Designing a minibinder against ribosomal protein bS6c

The target was small ribosomal subunit protein bS6c from Phaeocystis.

Target sequence: MRKELELYEIILLLDPNLIDNEVNNKIEFYQEFLMGKGSKVMVQNQGRKGLSYAIKKFEAANFIQIVFLGNGKLINLLNSTIRRDERVLRHIVTKLNKTF

Starting binder: SEEEKEEKLFLKMQIYVVHQTAKLLLNGEKNVSPELSSDSSYFIPKKMSSLEQFIIVYNVLKELLKKTPKDDEDYEIVKEAIEKVEEKIKKLQQ

The predicted pose of the binder on its target:
């Protein structure tokens, strides 16, 4: 797990109609998934926010920030898991080693 | 060493997340609570007043500043965040 570790951020845009408990369950799921792969993880619920344009007819989303230490293999695993999650409207991956 | 490299990356992760938390709080966002991995030493509880959240973020930022080398580009970022949060705390206390 330690070979070529990089700092990554993934923003998950979740179904805005999820209640707080369902959002928390999603947060725990992804946190445990990454920790189970040996990653150091910070997860933040950034709350419900309006969208500049509609996604799947939703004009808002629950924004979840996930910041973690990983590599390309872990990113591929995470992307596959996210694609199977119907509650995730969109996700955005950013490599953070050069930006603040 | 490889352990030192990982510790530097972990410090950068903490600065990034806590700085963004501070910015969200300063912009009026509610219920912002970063949750670190199980071995993290920093945590901001979700059910707190605005003043309490700012005080916790202030204290975390000060600890991060102590760990940040003065010649690191992050030093000024953390220092500026501390100043902005401190001003907000003073307003909320008065």
């Amino acid at each position: 797990m330690r070979k070529e570790l990089e700092l990554y951020e993934i923003i998950l845009l979740l179904d805005p109609n999820l209640i707080d408990n369902e959002v928390n369950n999603k947060i725990e799921f992804y946190q445990e998934f990454l920790m189970g792969k040996g990653s150091k993880v910070m997860v933040q619920n950034q709350g419900r926010k309006g969208l500049s344009y509609a996604i799947k007819k939703f004009e808002a989303a629950n924004f979840i920030q996930i910041v973690f230490l990983g590599n390309g293999k872990l990113i591929n695993l995470l992307n596959s898991t996210i694609r199977r999650d119907e509650r995730v409207l969109r996700h955005i991956v950013t490599k953070l080693n050069k930006t603040f | 060493s490889e352990e030192e490299k990982e510790e530097k990356l972990f410090l950068k992760m903490q600065i990034y997340v806590v700085h963004q938390t501070a910015k969200l709080l300063l912009n009026g966002e509610k219920n912002v609570s970063p949750e670190l991995s199980s071995d993290s030493s920093y945590f901001i509880p979700k059910k707190m007043s605005s003043l309490e959240q700012f005080i916790i973020v202030y204290n975390v930022l000060k600890e991060l500043l102590k760990k940040t080398p003065k010649d690191d580009e992050d030093y000024e970022i953390v220092k500026e965040a501390i100043e902005k949060v401190e001003e907000k705390i003073k307003k909320l206390q008065q």

All structures and binding outcomes described here were predicted by computation, and none was measured.

1. Variant K12L+D39K showed a predicted loss in affinity against the starting binder, the first baseline. In binder helix 1, Lys12 had grazed target Leu7 and Phe100, whereas leucine grazed only Leu7. Loop position 39 made no lasting contact with either side chain. Such small differences did not explain the loss.

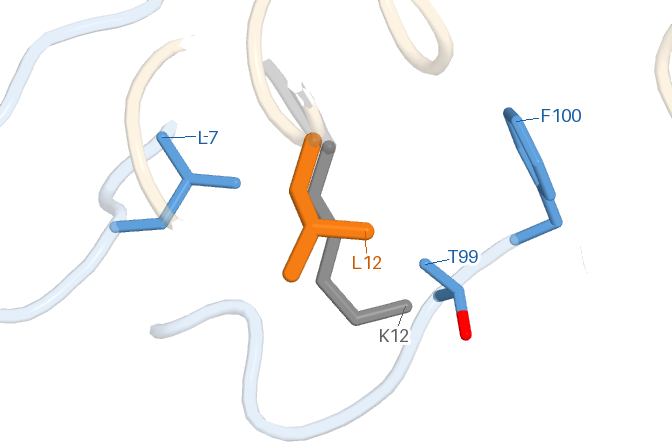
K12L near target Leu7, Thr99 and Phe100, with the old side chain gray, the new one orange and target residues blue. These views use one predicted model apiece and draw its polar contacts as dashes; the description keeps to bonds found in a majority of the models.

2. The P34F+M48K variant seemed, in the model, to bind about as strongly as the baseline. Phenylalanine in binder strand 1 reached target Met42 and Gln44, which proline had not engaged, while loop position 48 stayed out of contact. The added contact brought no net benefit, and the baseline stood.

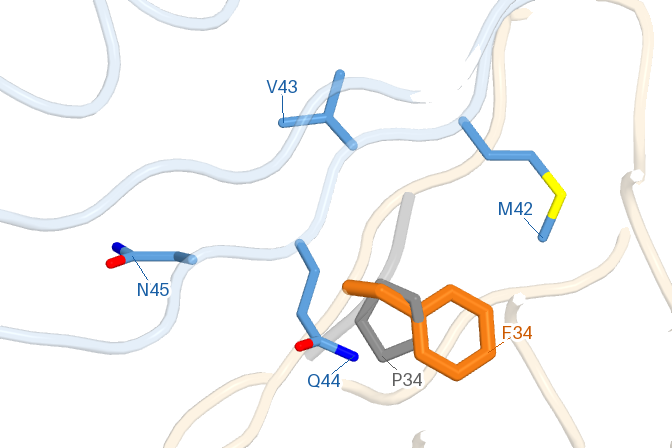
P34F beside target Met42, Val43, Gln44 and Asn45.

3. E6F+S37V+D74W was predicted to leave affinity intact and was not carried forward. Binder Glu6 had rested on target Leu5, and phenylalanine also reached Arg2, Lys40 and Leu69. Binder Trp74 lay more fully against target Phe100 than aspartate had. Binder Val37, however, traded serine's contact with target Met35 and backbone hydrogen bond to Val41 for contact with Met42. Gains and losses may have cancelled.

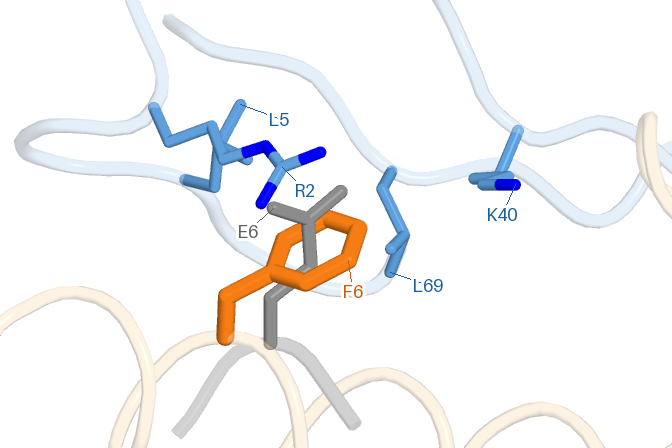
E6F with target Arg2, Leu5, Lys40 and Leu69.

4. For E35D+K46Q, the computed effect on binding was null, so the baseline remained. Binder Glu35 had brushed target Val41, Met42 and Val43, and the shorter aspartate lost that touch. Loop position 46 was free of the target before and after. The binder shifted, and its Leu36 left target Met42.

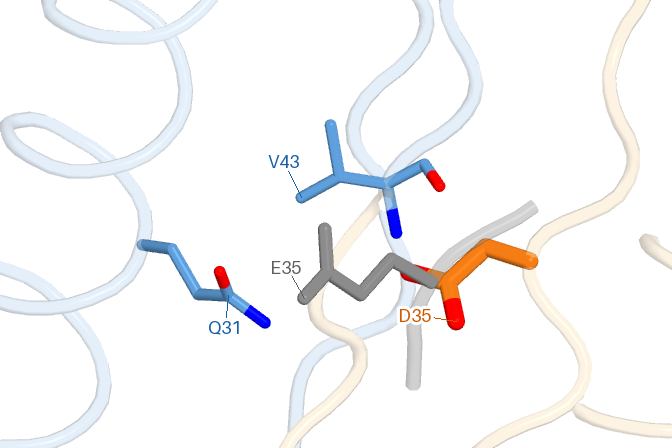
E35D near target Gln31 and Val43.

5. The binder carrying Q14P+P34S+S37D fell far short of the baseline in predicted binding, and the model could not place it reliably. Binder Gln14 had lain against target Met42, and Ser37 against Met35 and Val41. Proline lacks the backbone NH that a helix needs, so disruption of helix 1 was a plausible cause, though not an isolated one.

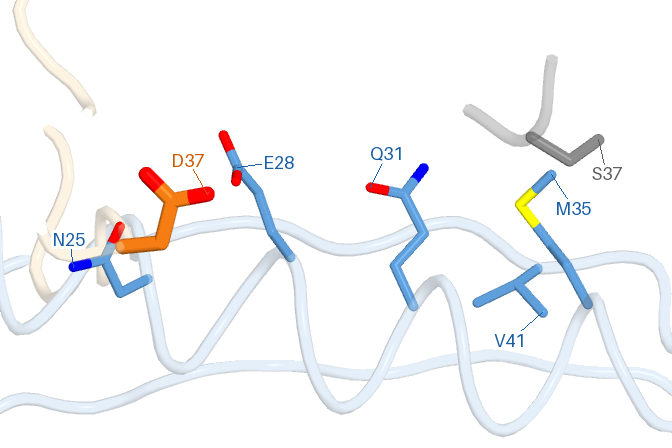
S37D, with the variant laid onto the earlier pose, near target Glu28, Gln31, Met35 and Val41.

6. Introducing P34A kept predicted affinity about where it was, and the baseline stood. Alanine only skimmed target Val43 and Gln44. Proline was evidently dispensable at this strand position, but removing it was not enough to help.

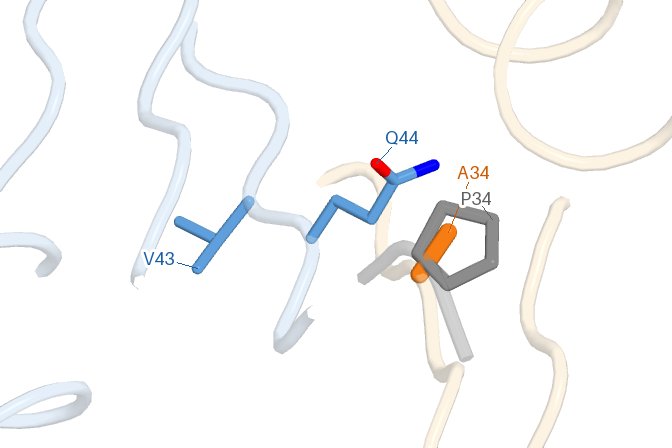
P34A beside target Val43 and Gln44.

7. Variant M13L+P34M gave a predicted gain in affinity and became the baseline. In helix 1, Leu13 kept methionine's contacts with target Leu7, Met42, Val67 and Phe68, gave up Lys40 and Val41, and added Leu69. A branched, less flexible side chain may have suited this hydrophobic patch. Binder Met34 also reached target Met42, so neither replacement could take sole credit.

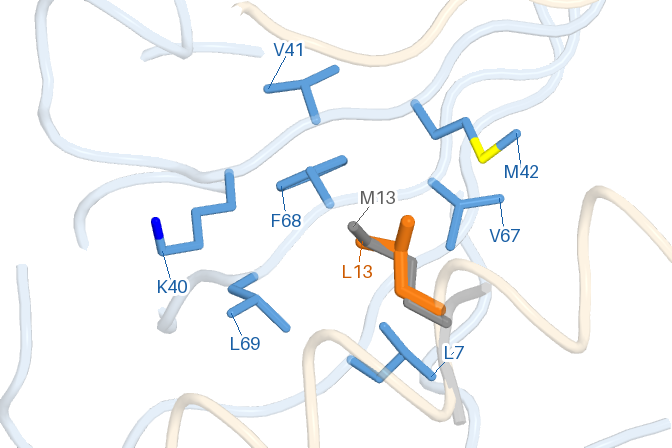
M13L among target Leu7, Met42, Val67, Phe68 and Leu69.

8. The L9N+F10L+S33T+S38G variant appeared, by prediction, to bind less strongly than the baseline. Binder Leu9 had covered target Leu5 and Leu69. Asparagine kept the Leu69 contact but met Leu5 through a hydrogen bond to its backbone, and binder Leu10 scarcely reached target Lys40, where phenylalanine had rested. Binder Thr33 added a hydrogen bond to target Asn45, while Gly38 lost a faint touch on Met35. Reduced nonpolar contact probably outweighed the new bonds.

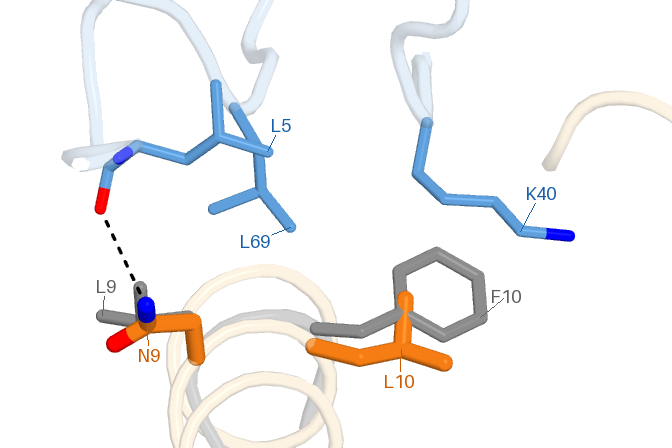
L9N and F10L with target Leu5, Lys40 and Leu69.

9. V17A+L36F was predicted to diminish affinity. Val17 in helix 1 had spanned target Met42 and Val67, but alanine reached only Met42. Binder Phe36 touched target Met42 just as leucine had, while binder Leu13 lost that contact. The smaller residue at 17 may have left the hydrophobic patch underfilled.

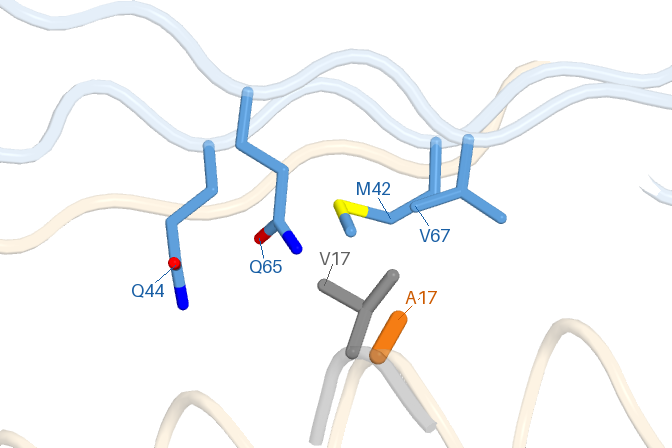
V17A with target Met42, Gln44, Gln65 and Val67.

10. For L9D+F10I+K47P, the computed effect on binding was strongly unfavorable, with no trustworthy placement of the binder. Aspartate put a charge where binder Leu9 had met target Leu5 and Leu69, and isoleucine removed the ring that had lain on target Lys40. Either could have been costly, as could proline in place of loop residue Lys47, which had grazed target Asp20.

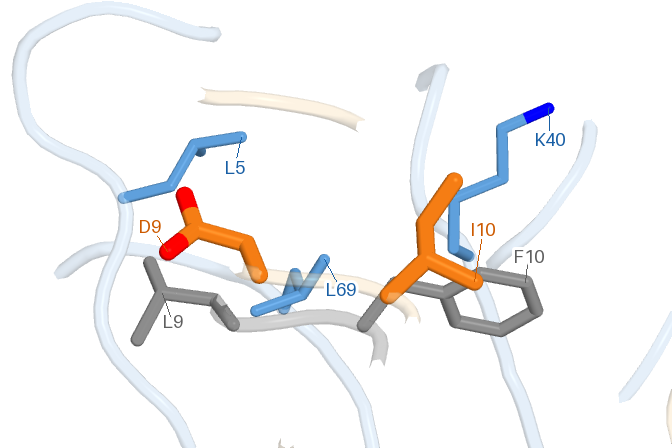
L9D and F10I near target Leu5, Lys40 and Leu69.

11. The binder carrying Q20S+E35Q outperformed the baseline in predicted binding and replaced it. Binder Gln20 had hydrogen-bonded to target Gln65, and serine bonded to Gln44 instead. Binder Gln35 kept the backbone pairing with target Val43 and added a hydrogen bond to Gln31. Its neutral amide, able to both donate and accept, may have suited that partner better than a carboxylate.

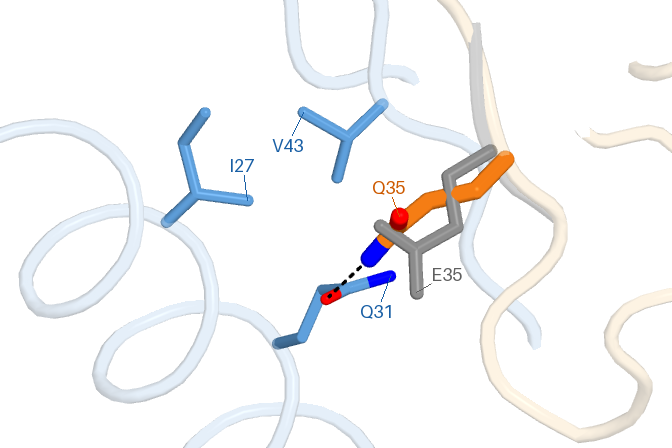
E35Q with target Ile27, Gln31 and Val43.

12. Introducing F10H+H19K sharply lowered predicted affinity. Binder His10 still lay on target Lys40, though with a smaller, more polar ring. Binder His19 had rested against target Phe100, and Lys19 did not, although Lys12 now reached it. The binder's hydrogen bonds from Gln35 to target Gln31 and from the Ser37 backbone to Val41 also vanished. Either ring change could have started the damage.

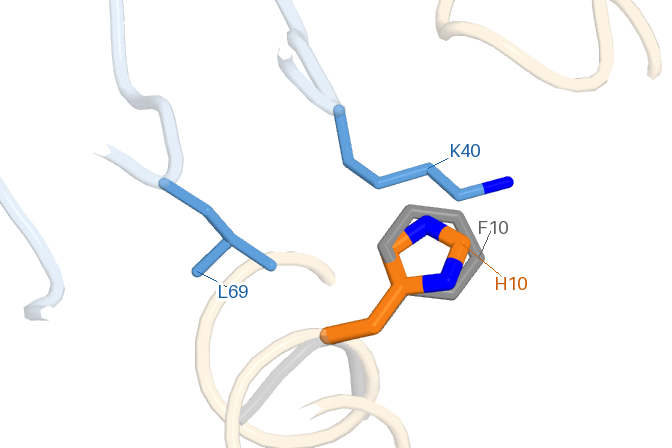
F10H near target Lys40 and Leu69.

13. Variant F10Y+S37P+S38D produced a predicted gain in affinity and became the baseline. Binder Tyr10 kept a large aromatic ring against target Lys40. Binder Pro37 gave up serine's hydrogen bonds to target Val41 and contact with Met35, touching Met42 instead, and Asp38 made no lasting contact. The contacts did not account for the gain, though proline may have stiffened the loop.

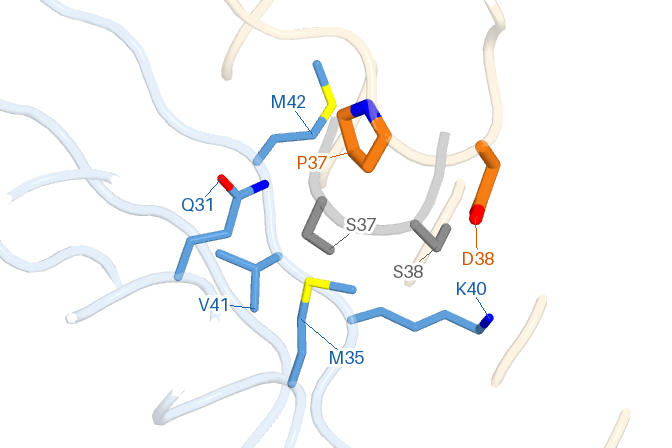
S37P and S38D near target Gln31, Met35, Lys40, Val41 and Met42.

14. The I15Q+T21Y+L24K+D38Y variant seemed, in the model, to bind far less strongly than the baseline. In helix 1, Tyr21 touched target Gln44 without threonine's hydrogen bond. Binder Lys24 still met target Gln46 but brought a positive charge close to Lys49. Binder Gln15 lost a light touch on target Thr99, and position 38 stayed free. The lost bond and the repulsion were the likeliest causes.

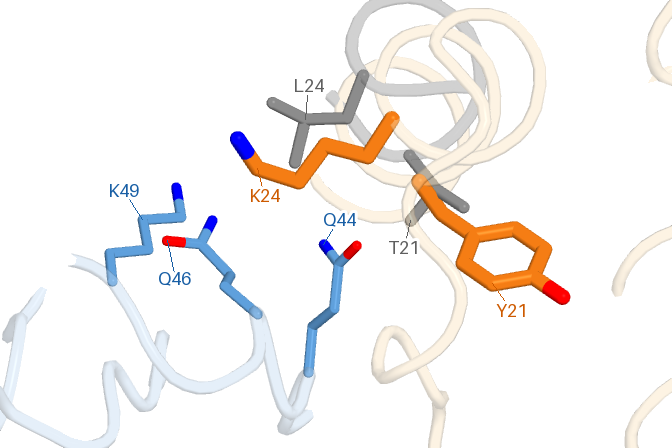
L24K and T21Y with target Gln44, Gln46 and Lys49.

15. S40P was predicted to enhance affinity and was carried forward. Neither serine nor proline at this loop position held on to the target. Nearby, however, binder Pro37 moved from target Met42 onto Gln31 and Met35, and binder Leu36 regained Met42 while Gln14 eased away from it. The replacement probably acted indirectly, by shaping the loop.

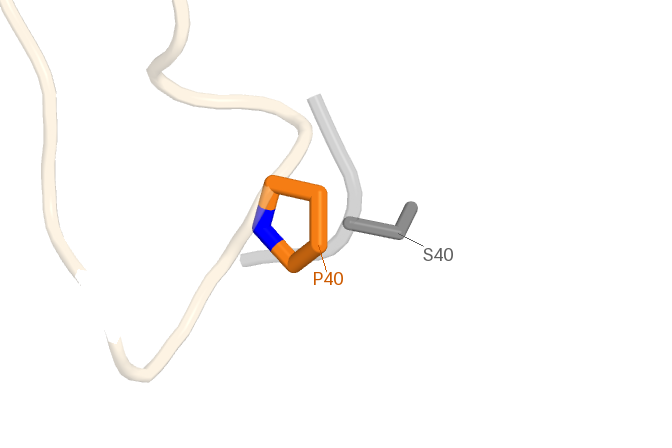
S40P, with no target residue close enough to be drawn.

16. For Y16A+T21N+S33Q+P37V, the computed effect on binding was strongly unfavorable, and no dependable complex emerged. Binder Tyr16 had hydrogen-bonded to target Glu9 and lain against Val67, Leu96 and Thr99, none of which a methyl group could be expected to replace. It was the main suspect, but the other replacements also altered binder residues that had engaged target Gln44, Asn45 and the helix bearing Gln31 and Met35.

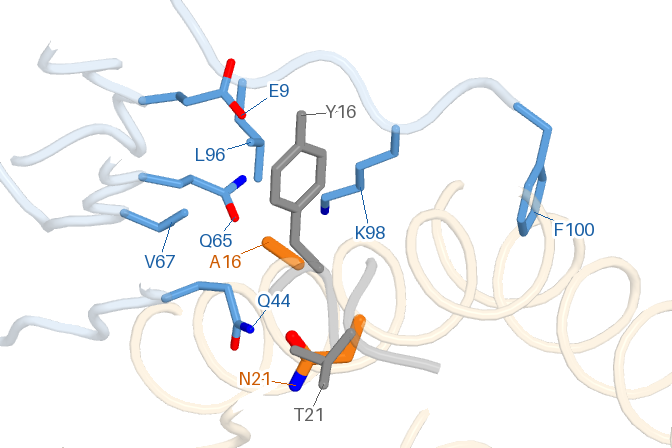
Y16A and T21N near target Glu9, Gln44, Val67 and Leu96.

17. The binder carrying E6I+Q14N+S33G+I77M greatly underperformed the baseline in predicted binding. Binder Ile6 still touched target Leu5, Asn14 sat closer against Met42, and Gly33 kept the backbone pairing with Asn45. In helix 3, Met77 lost isoleucine's contact with target Phe100, and elsewhere binder Leu13 left target Leu69. These losses, perhaps with a strand loosened by glycine, may have contributed.

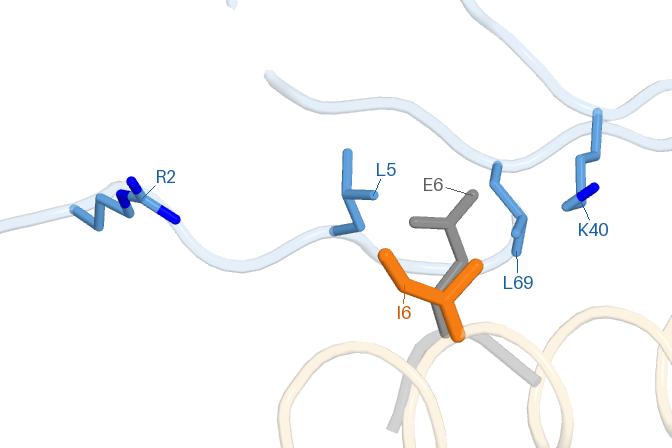
E6I with target Arg2, Leu5, Lys40 and Leu69.

18. Introducing E29N lowered predicted affinity. Glutamate in this loop had made no lasting contact, and asparagine formed a hydrogen bond to the backbone of target Gln46. However, the baseline's salt bridge from binder Asp38 to target Lys40 disappeared. A new bond did not guarantee a better interface overall.

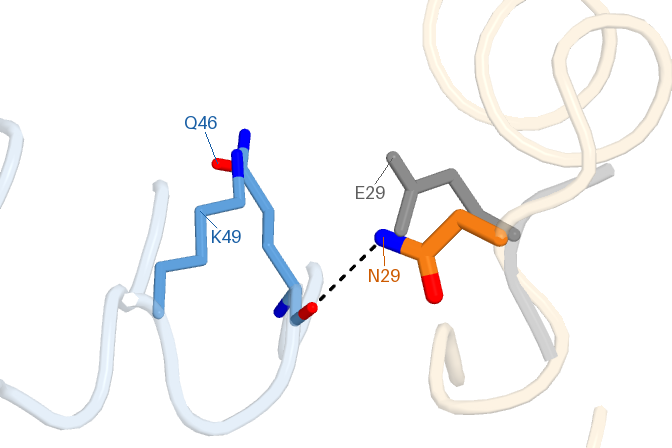
E29N near target Gln46 and Lys49.

19. Variant E29N+N31D+L36D+Q53K showed a predicted gain in affinity and became the baseline. Binder Asn29 again bonded to the backbone of target Gln46, Asp31 only grazed Asn45, and Asp36 touched Met42 as leucine had. Lys53 in helix 2 stayed out of contact. Elsewhere, binder Gln14, Lys46 and Asp74 settled against target Met42, Asp20 and Phe100, respectively. Since E29N alone had been unfavorable, the gain presumably depended on one or more of its companions.

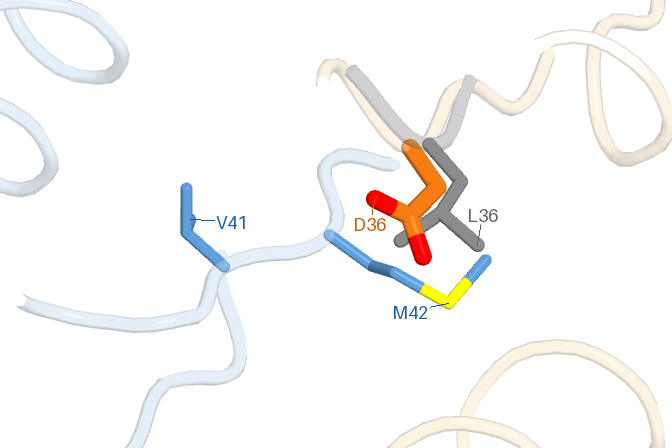
L36D beside target Val41 and Met42.

This last variant was the best overall, combining the replacements from variants 7, 11, 13, 15 and 19. It had a confidently modelled interface and was predicted to bind far better than the starting binder.

Final binder: SEEEKEEKLYLKLQIYVVHSTAKLLLNGNKDVSMQDPDDPSYFIPKKMSSLEKFIIVYNVLKELLKKTPKDDEDYEIVKEAIEKVEEKIKKLQQ

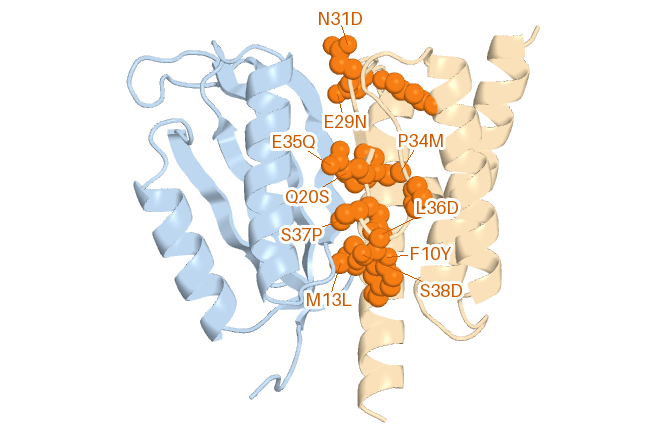
The whole final complex, with the target pale blue, the binder pale orange and the side chains that differ from the start as orange spheres.

The predictions favored a binder whose first helix covered the target's hydrophobic patch of Leu5, Leu7, Met42, Val67 and Leu69, using leucine at binder positions 9 and 13 and valine at 17. They also favored large aromatic residues at 10, against target Lys40, and at 16, where tyrosine bonded to target Glu9. Small hydroxyl side chains at binder positions 20 and 21 suited target Gln44, while binder His19 and Ile77 met target Phe100.

Beside the helix, the preferred designs paired the backbone of binder residues 33 and 35 with target Asn45 and Val43, placed glutamine at 35 against target Gln31, and had prolines at 37 and 40 in the following loop. Most replacements were tested in groups, so their individual roles remained inferences. With that caution, the predictions argued against proline within helix 1, polar residues at 9, smaller side chains at 10, 16 or 17, and positive charge near target Lys49.